Side-chain replacements in a minibinder against a DUF6686 family protein

The surface covered by this binder consisted mainly of one helical face of the target, a DUF6686 family protein from Catalimonadaceae, together with a nearby strand and part of the C-terminal tail. The binder was a three-helix protein of 73 residues.

Target sequence: MSQQENTILCESENGLVSILNSGIAYKLHFKGIVLILTSQQLHALKNYLEKLNPETWFATPHEELAFIYFTPLCADYLMSRDDLKELHQLLLETTAMVKVHQRLFFKNEKTRIN

Starting binder sequence: MSEEEKRIAELAKQQIEELYAQKEKFLRFTPFERKVLRKRIKADIKDLEKFGRPSSAQWLKMIAEALEKILDQ

Structure prediction before any mutation:
Amino acid sequence: MSQQENTILCESENGLVSILNSGIAYKLHFKGIVLILTSQQLHALKNYLEKLNPETWFATPHEELAFIYFTPLCADYLMSRDDLKELHQLLLETTAMVKVHQRLFFKNEKTRIN
Amino acid sequence: MSEEEKRIAELAKQQIEELYAQKEKFLRFTPFERKVLRKRIKADIKDLEKFGRPSSAQWLKMIAEALEKILDQ
Repeated sequence: MSQQENTILCESENGLVSILNSGIAYKLHFKGIVLILTSQQLHALKNYLEKLNPETWFATPHEELAFIYFTPLCADYLMSRDDLKELHQLLLETTAMVKVHQRLFFKNEKTRIN
Repeated sequence: MSEEEKRIAELAKQQIEELYAQKEKFLRFTPFERKVLRKRIKADIKDLEKFGRPSSAQWLKMIAEALEKILDQ
């Protein structure tokens, strides 16, 4: 149990989130992007996507792809509007499940809810 | 049953088994800590029902039900 990696937490059409080292970190795969993130970084990314204004990045309603700067990741990624929607839904599900996982299954010395 | 529903059911079953294996941790929670935990889980369920997929909300409902059985001792 303590050495098990790649326990799949969430999936989408083009994305996958796995639990690493019993919840010390999480691996996010999305359309060729692979990132190792803390729970804080997952939540920051989710919040960033909720506040993202597509008009900032897509020139027209029919523009299919844009390079978008993801502040929580300090990186640009090529994304469609559908990619953003899928990633956002994956992260909504992931962060909810991570909260449950961290409270219920992570075995560090924390014994009180915060 | 869709493949998503099957994945979620298998994940929930695994996590419920792990939840029971760790029941001593939850039995040490104070009544206040239990109340806070329940409120947070309920809010997360509502978020998943509003913005997520129905299977993900069901997953968390299954986990919450199992947790209630443990906390109800």

All structures and binding outcomes described here were predicted by computer, and none came from an experiment. At each step a script made one or more replacements in the parent, meaning the best design so far. Replacements always refer to binder residues.

Step 1. L48→F changed a helix 2 leucine that rested against target A96. After this replacement, the binder was predicted to hold the target more loosely than the parent did. No reliable bound arrangement emerged, possibly because an aromatic ring was too bulky so close to the target helix.

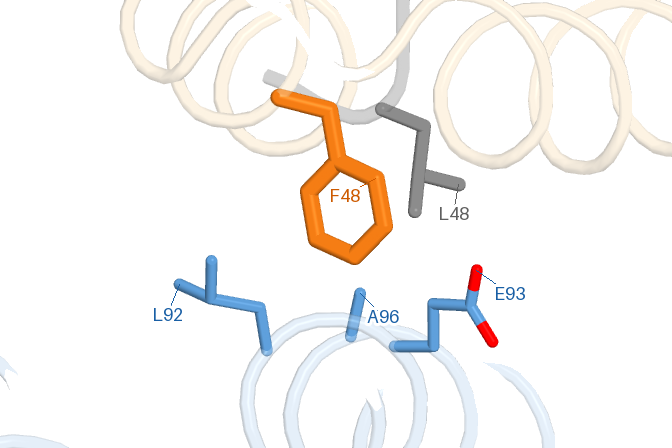
L48→F near target L92, E93 and A96, with the old side chain gray, the new one orange and target residues blue. Only one of the repeated predictions is pictured each time, with dashes for its possible hydrogen bonds; the text follows the consensus of the predictions, so the two can differ.

Step 2. L11→M/I63→L changed a helix 1 leucine touching target L9 and a helix 3 isoleucine that grazed target L104. In the model, the complex formed about as readily, and the parent was retained. M11 lay against target I8, while L63 made no lasting contact. Both replacements kept nonpolar character and similar size, which probably explained the tolerance.

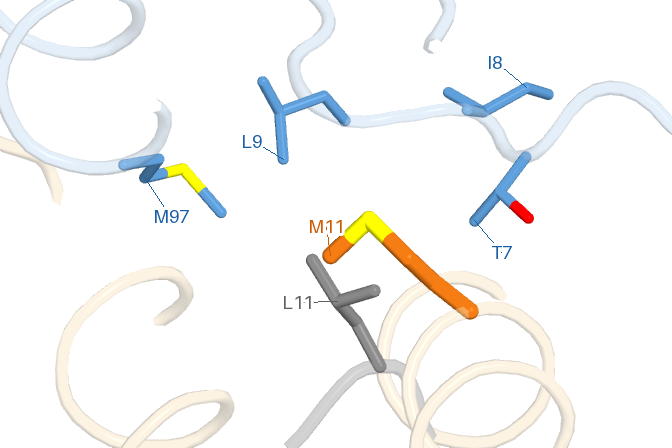
L11→M near target T7, I8, L9 and M97.

Step 3. L60→Y replaced a helix 3 leucine seated on target V100. The prediction suggested that this hurt binding. The variant's placement was uncertain, but a large ring with a polar hydroxyl may have fitted this nonpolar contact poorly.

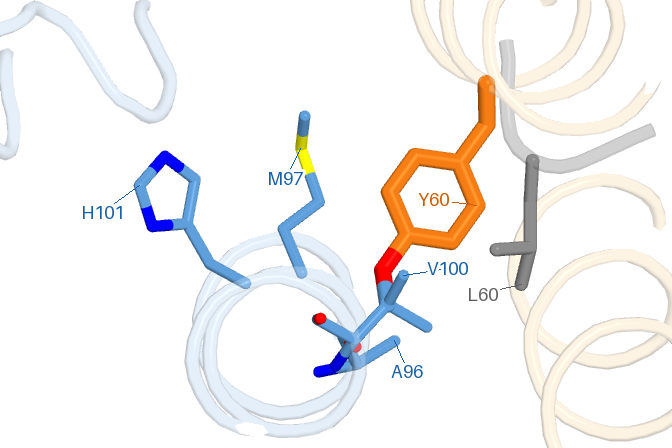
L60→Y near target A96, M97, V100 and H101.

Step 4. R40→L/W59→Q replaced a helix 2 arginine lying against the like-charged target R103 and a helix 3 tryptophan covering target M97 and V100. Predicted binding was severely impaired, leaving no trustworthy set of contacts. Loss of the broad tryptophan ring was a plausible cause, although this step did not separate the two replacements.

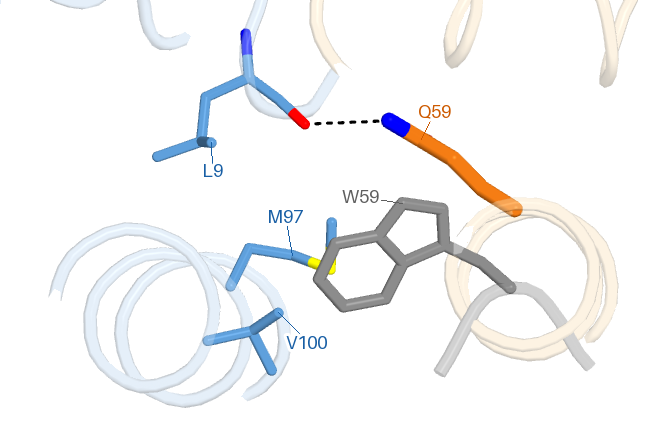
W59→Q near target L9, M97 and V100.

Step 5. Q14→I/D44→W changed a helix 1 glutamine that brushed target T7 and a helix 2 aspartate salt-bridged to target K99. With both applied, contact with the target was expected to weaken greatly. The binder could not be placed with confidence. Trading a charge pair for a bulky ring may have been costly, though I14 could also have contributed.

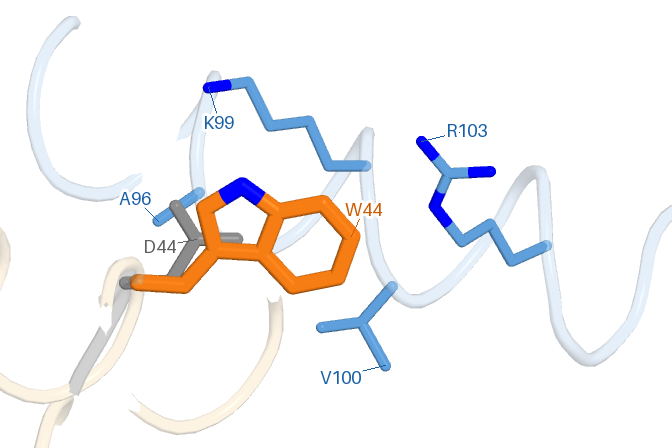
D44→W, laid onto the parent's pose, near target A96, K99, V100 and R103.

Step 6. Q15→I/F51→I replaced a helix 1 glutamine touching target F105 and a helix 2 phenylalanine that touched target L92 and hydrogen-bonded through its backbone to target Q89. Afterward, the binder was predicted to hold on more tightly, and it became the parent. I15 met target F105, and I51 met target L92 and E93. Binder Q14 gained contact with target T7 and a hydrogen bond to the I8 backbone, and binder Q22 reached target F105, while binder R7, L11 and E33 each lost a packing contact. Isoleucine plausibly suited the nonpolar partners at both sites, but neither replacement could be credited alone.

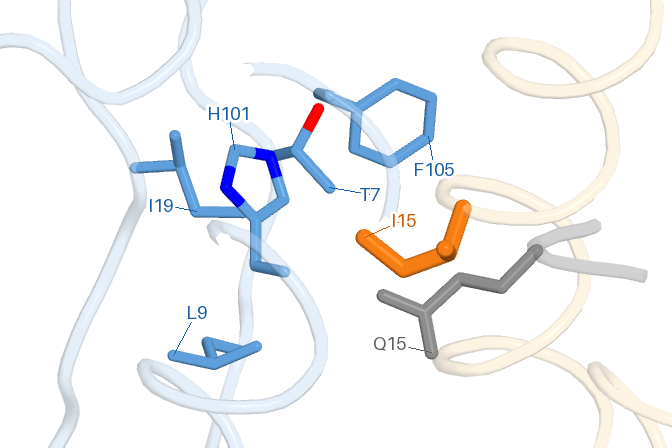
Q15→I near the target's T7, L9, I19, H101 and F105.

Step 7. E17→D/L19→I/R40→L changed a helix 1 glutamate with no stable target partner, a leucine touching target L104 and F105, and the arginine beside target R103. The modelled complex formed more readily, and all three were carried forward. D17 stayed unengaged, I19 touched target F105, and L40 lay against target R103, which binder L37 no longer reached. Relief of repulsion between the arginines was a likely, though unisolated, explanation. The result also pointed toward W59→Q as the liability in step 4.

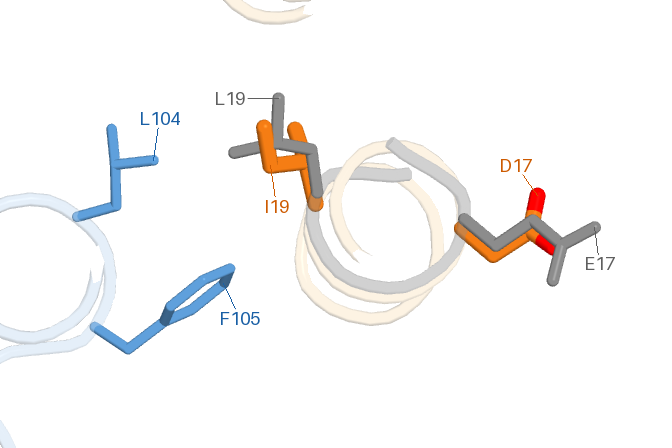
L19→I and E17→D, shown with target L104 and F105.

Step 8. I51→N replaced the isoleucine that touched target L92 and E93 and, in this parent, made the backbone hydrogen bond to target Q89. By computation, it seemed to hurt binding badly. N51 kept no stable contact, although binder I19 gained one with target L104. Since asparagine is similar in size but polar, position 51 apparently needed a hydrophobic side chain.

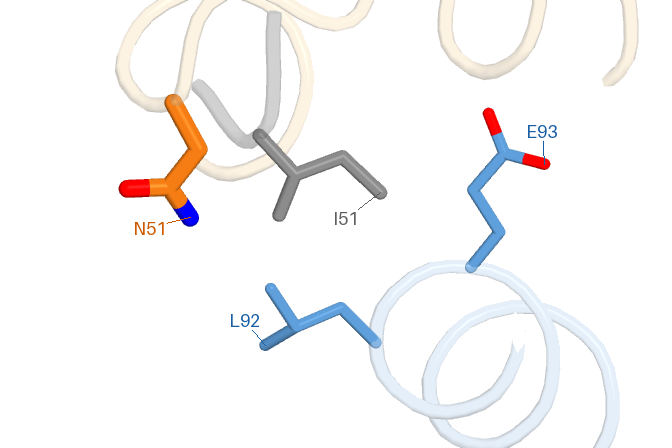
I51→N near target L92 and E93.

Step 9. L11→P/L40→I changed the leucines resting on target I8 and R103, respectively. Binding under this pair was predicted to be strongly impaired, and the bound geometry was unresolved. Proline lacks the backbone hydrogen needed within a helix and may have distorted helix 1, while isoleucine, which branches near the backbone, may have fitted position 40 poorly.

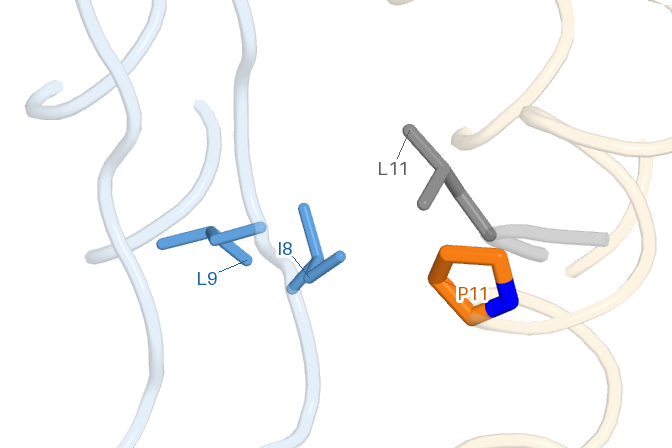
L11→P near target I8 and L9.

Step 10. I51→M/W59→Q altered the isoleucine beside target Q89, L92 and E93 and the tryptophan spanning target L9, M97 and V100. When both were applied, the association was expected to weaken. M51 preserved the isoleucine's contacts, whereas Q59 only skimmed target I8, L9 and M97. As in step 4, the missing ring was the likelier cause.

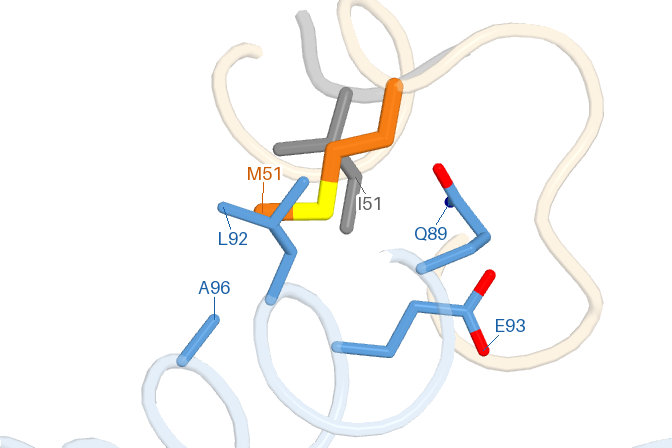
I51→M near target Q89, L92, E93 and A96.

Step 11. A57→V enlarged a helix 3 alanine that had no persistent contact with the target. After the replacement, the modelled binder held on more tightly, and it became the parent. V57 also stayed off the target, while binder L11 gained contact with target E11. The contacts did not clearly explain the gain, which may have been indirect.

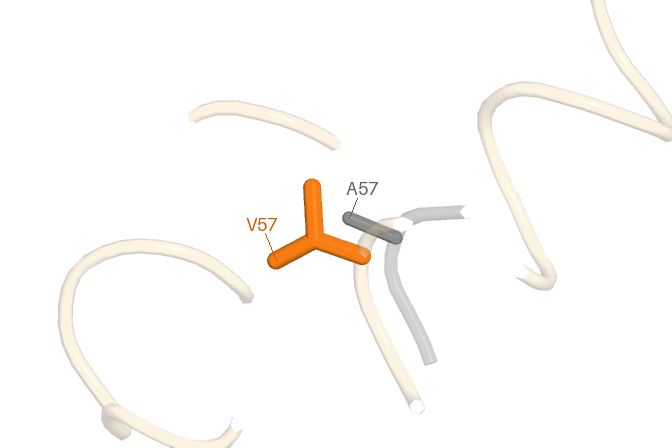
A57→V, with no target residue close enough to be drawn.

Step 12. Q14→D/I51→D replaced the glutamine that touched target T7 and bonded to the I8 backbone, and the isoleucine on target L92. The complex was predicted to form far less readily, with no dependable structure. A negative charge at position 51, near target L92 and the acidic E93, was probably unfavorable, and the shorter D14 could have lost the bond to the strand.

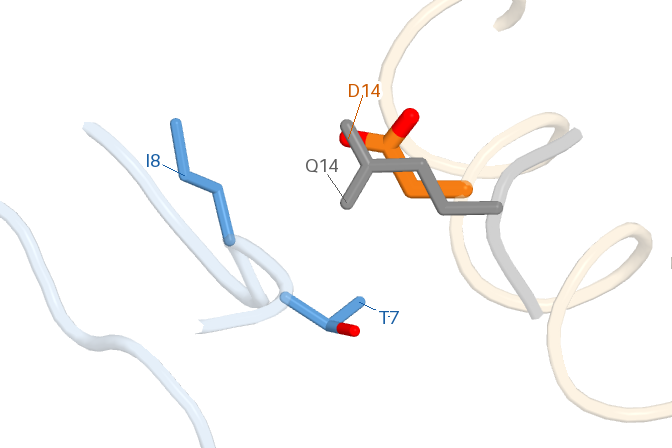
Q14→D near target T7 and I8.

Step 13. E18→M/I19→N/F29→W changed two helix 1 residues lying on target F105 and a loop phenylalanine then lacking a stable partner. In the prediction, the trio appeared very harmful to binding, and no clear docking position emerged. A polar asparagine against the target's aromatic ring was one possible cause among the three.

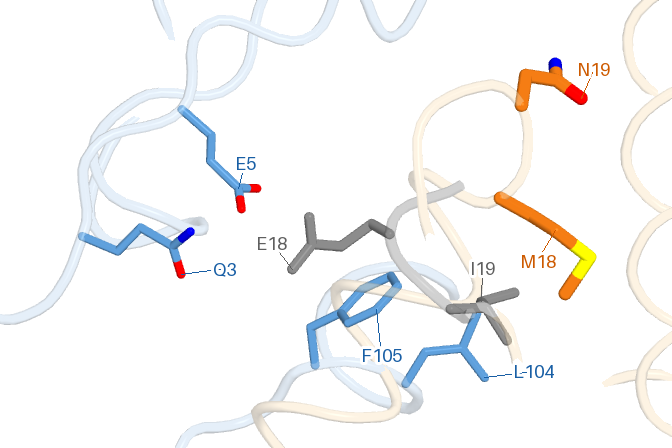
E18→M and I19→N, laid onto the parent's pose, with target Q3, E5, L104 and F105.

Step 14. R53→G removed a loop arginine that formed a salt bridge with target E93, touched Q89 and hydrogen-bonded to the target's E11 backbone. Computed binding was impaired. G53 only grazed target Q89 and E93, suggesting that the long, charged side chain had helped by engaging the target's helix and strand together.

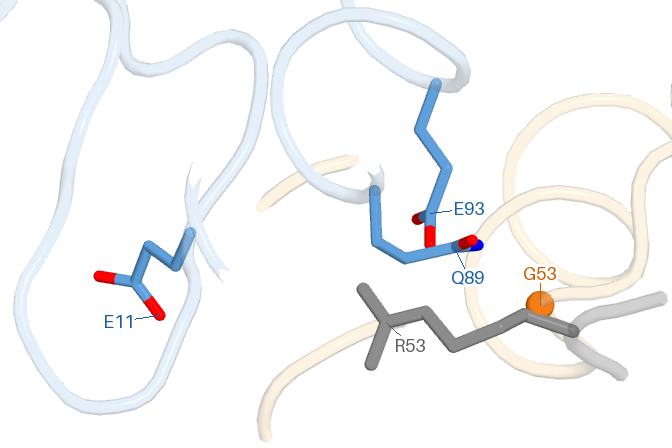
R53→G near target E11, Q89 and E93.

Step 15. E33→V replaced a helix 2 glutamate in marginal contact with target K110. With it applied, contact with the target was expected to weaken sharply, and the binder's position became uncertain. So faint an original contact did not explain the loss, although valine's low helix preference or the missing charge might have mattered.

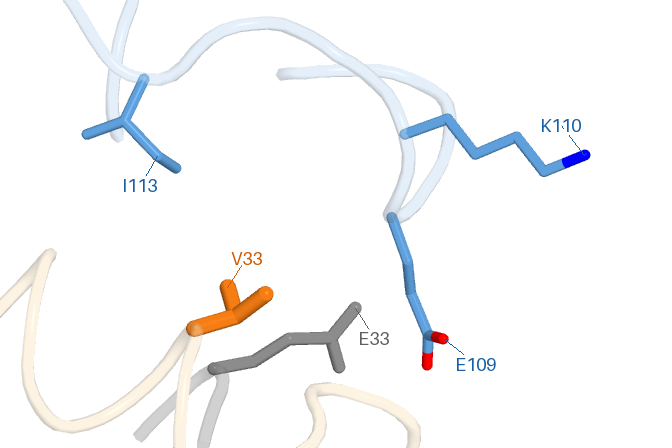
E33→V near target E109, K110 and I113.

Step 16. K25→M changed a helix 1 lysine hydrogen-bonded to the backbone of target L104. The binder was predicted to hold on about as tightly as the parent, which was kept. M25 merely brushed L104, but binder E18 bonded to target H101, and binder F26 and L37 reached target F105 and L104, respectively. These gains may have offset the lost bond.

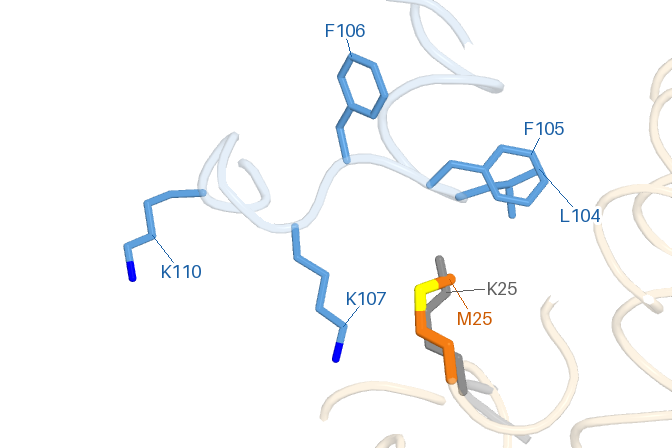
K25→M near target L104, F105, F106, K107 and K110.

Step 17. Q22→N/D72→S shortened a helix 1 glutamine on target F105 and replaced a helix 3 aspartate with no regular target contact. The computed complex formed more readily, and the variant became the parent. N22 still touched F105 and S72 remained unengaged, so the contacts revealed neither the reason nor which replacement mattered.

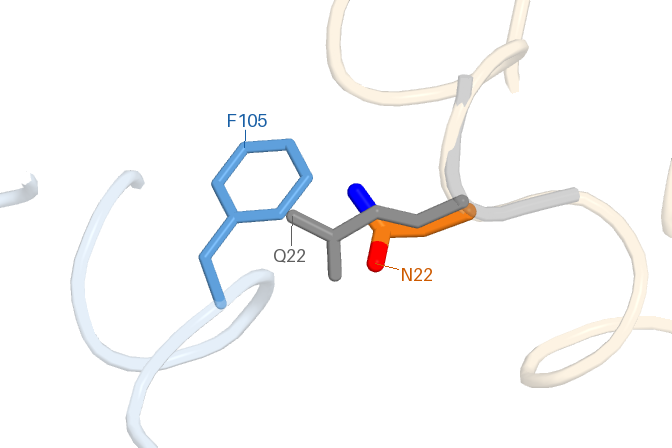
Q22→N near target F105.

Step 18. K25→M/L48→M changed the lysine bonded to target L104 and a leucine now lightly touching target E93 and A96. In the model, the pair seemed to hurt binding greatly. M25 met target N108, M48 met target M97, and binder I15 lost target F105. Because K25→M had been roughly neutral in the previous parent, suspicion fell on L48→M or the combination.

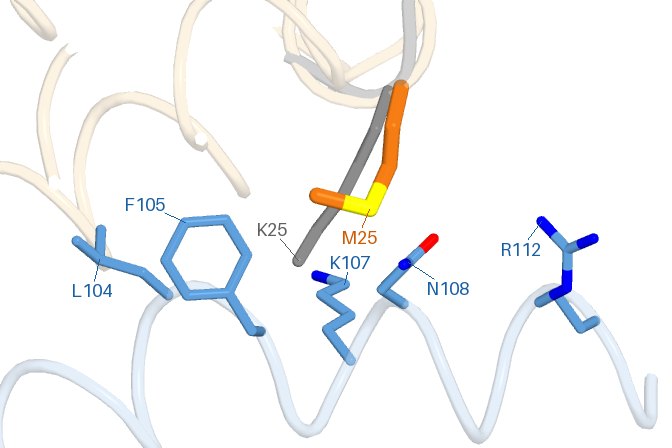
K25→M near target L104, F105, K107, N108 and R112.

Step 19. F26→L/L40→V/D47→E changed a helix 1 phenylalanine on target L104, the leucine on target R103 and a helix 2 aspartate paired with target K99. Predicted binding was heavily impaired, and no credible complex was obtained. Smaller side chains at 26 and 40 may have left gaps, or the longer glutamate may have misplaced the charge.

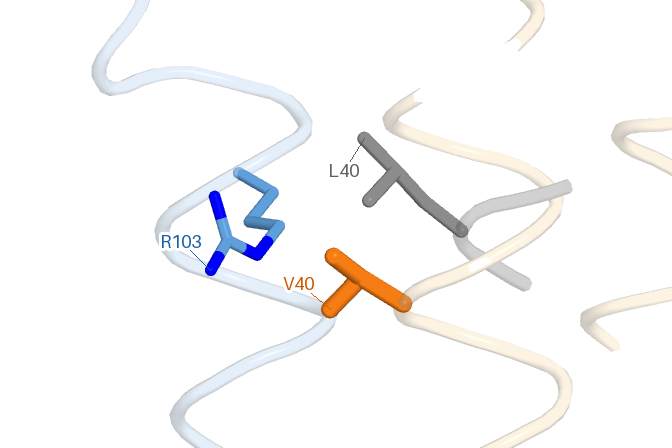
L40→V near target R103.

The best design was the one from step 17, which was predicted to bind far better than the starting binder. It carried Q15→I/E17→D/L19→I/Q22→N/R40→L/F51→I/A57→V/D72→S, and its interface was modelled with confidence.

Final binder sequence: MSEEEKRIAELAKQIIDEIYANKEKFLRFTPFERKVLRKLIKADIKDLEKIGRPSSVQWLKMIAEALEKILSQ

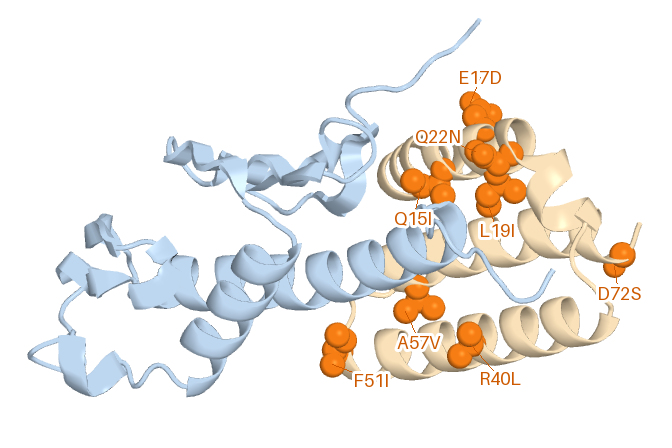
The final complex, with the target pale blue, the binder pale orange and side chains that differ from the start as orange spheres.

Overall, the predictions favored well-fitted hydrophobic side chains along the target helix: binder I51 on target L92, W59 across target L9 and M97, L60 on target V100, and I15, I19 and F26 around target L104 and F105. Beside target R103, the favored designs had leucine in place of arginine. Complementary polar groups bordered this core, with binder R53 paired to target E93, D44 and D47 to target K99, and Q14 bonded to the target strand. Single replacements gave the clearest support for a nonpolar residue at binder position 51, leucines at 48 and 60, arginine at 53 and, for less evident reasons, glutamate at 33 and valine at 57. The predictions disfavored polar residues at 51 and aromatic rings at 48 or 60. Less directly, combined replacements argued against losing the tryptophan at 59, placing proline at 11 or putting a bulky ring at 44.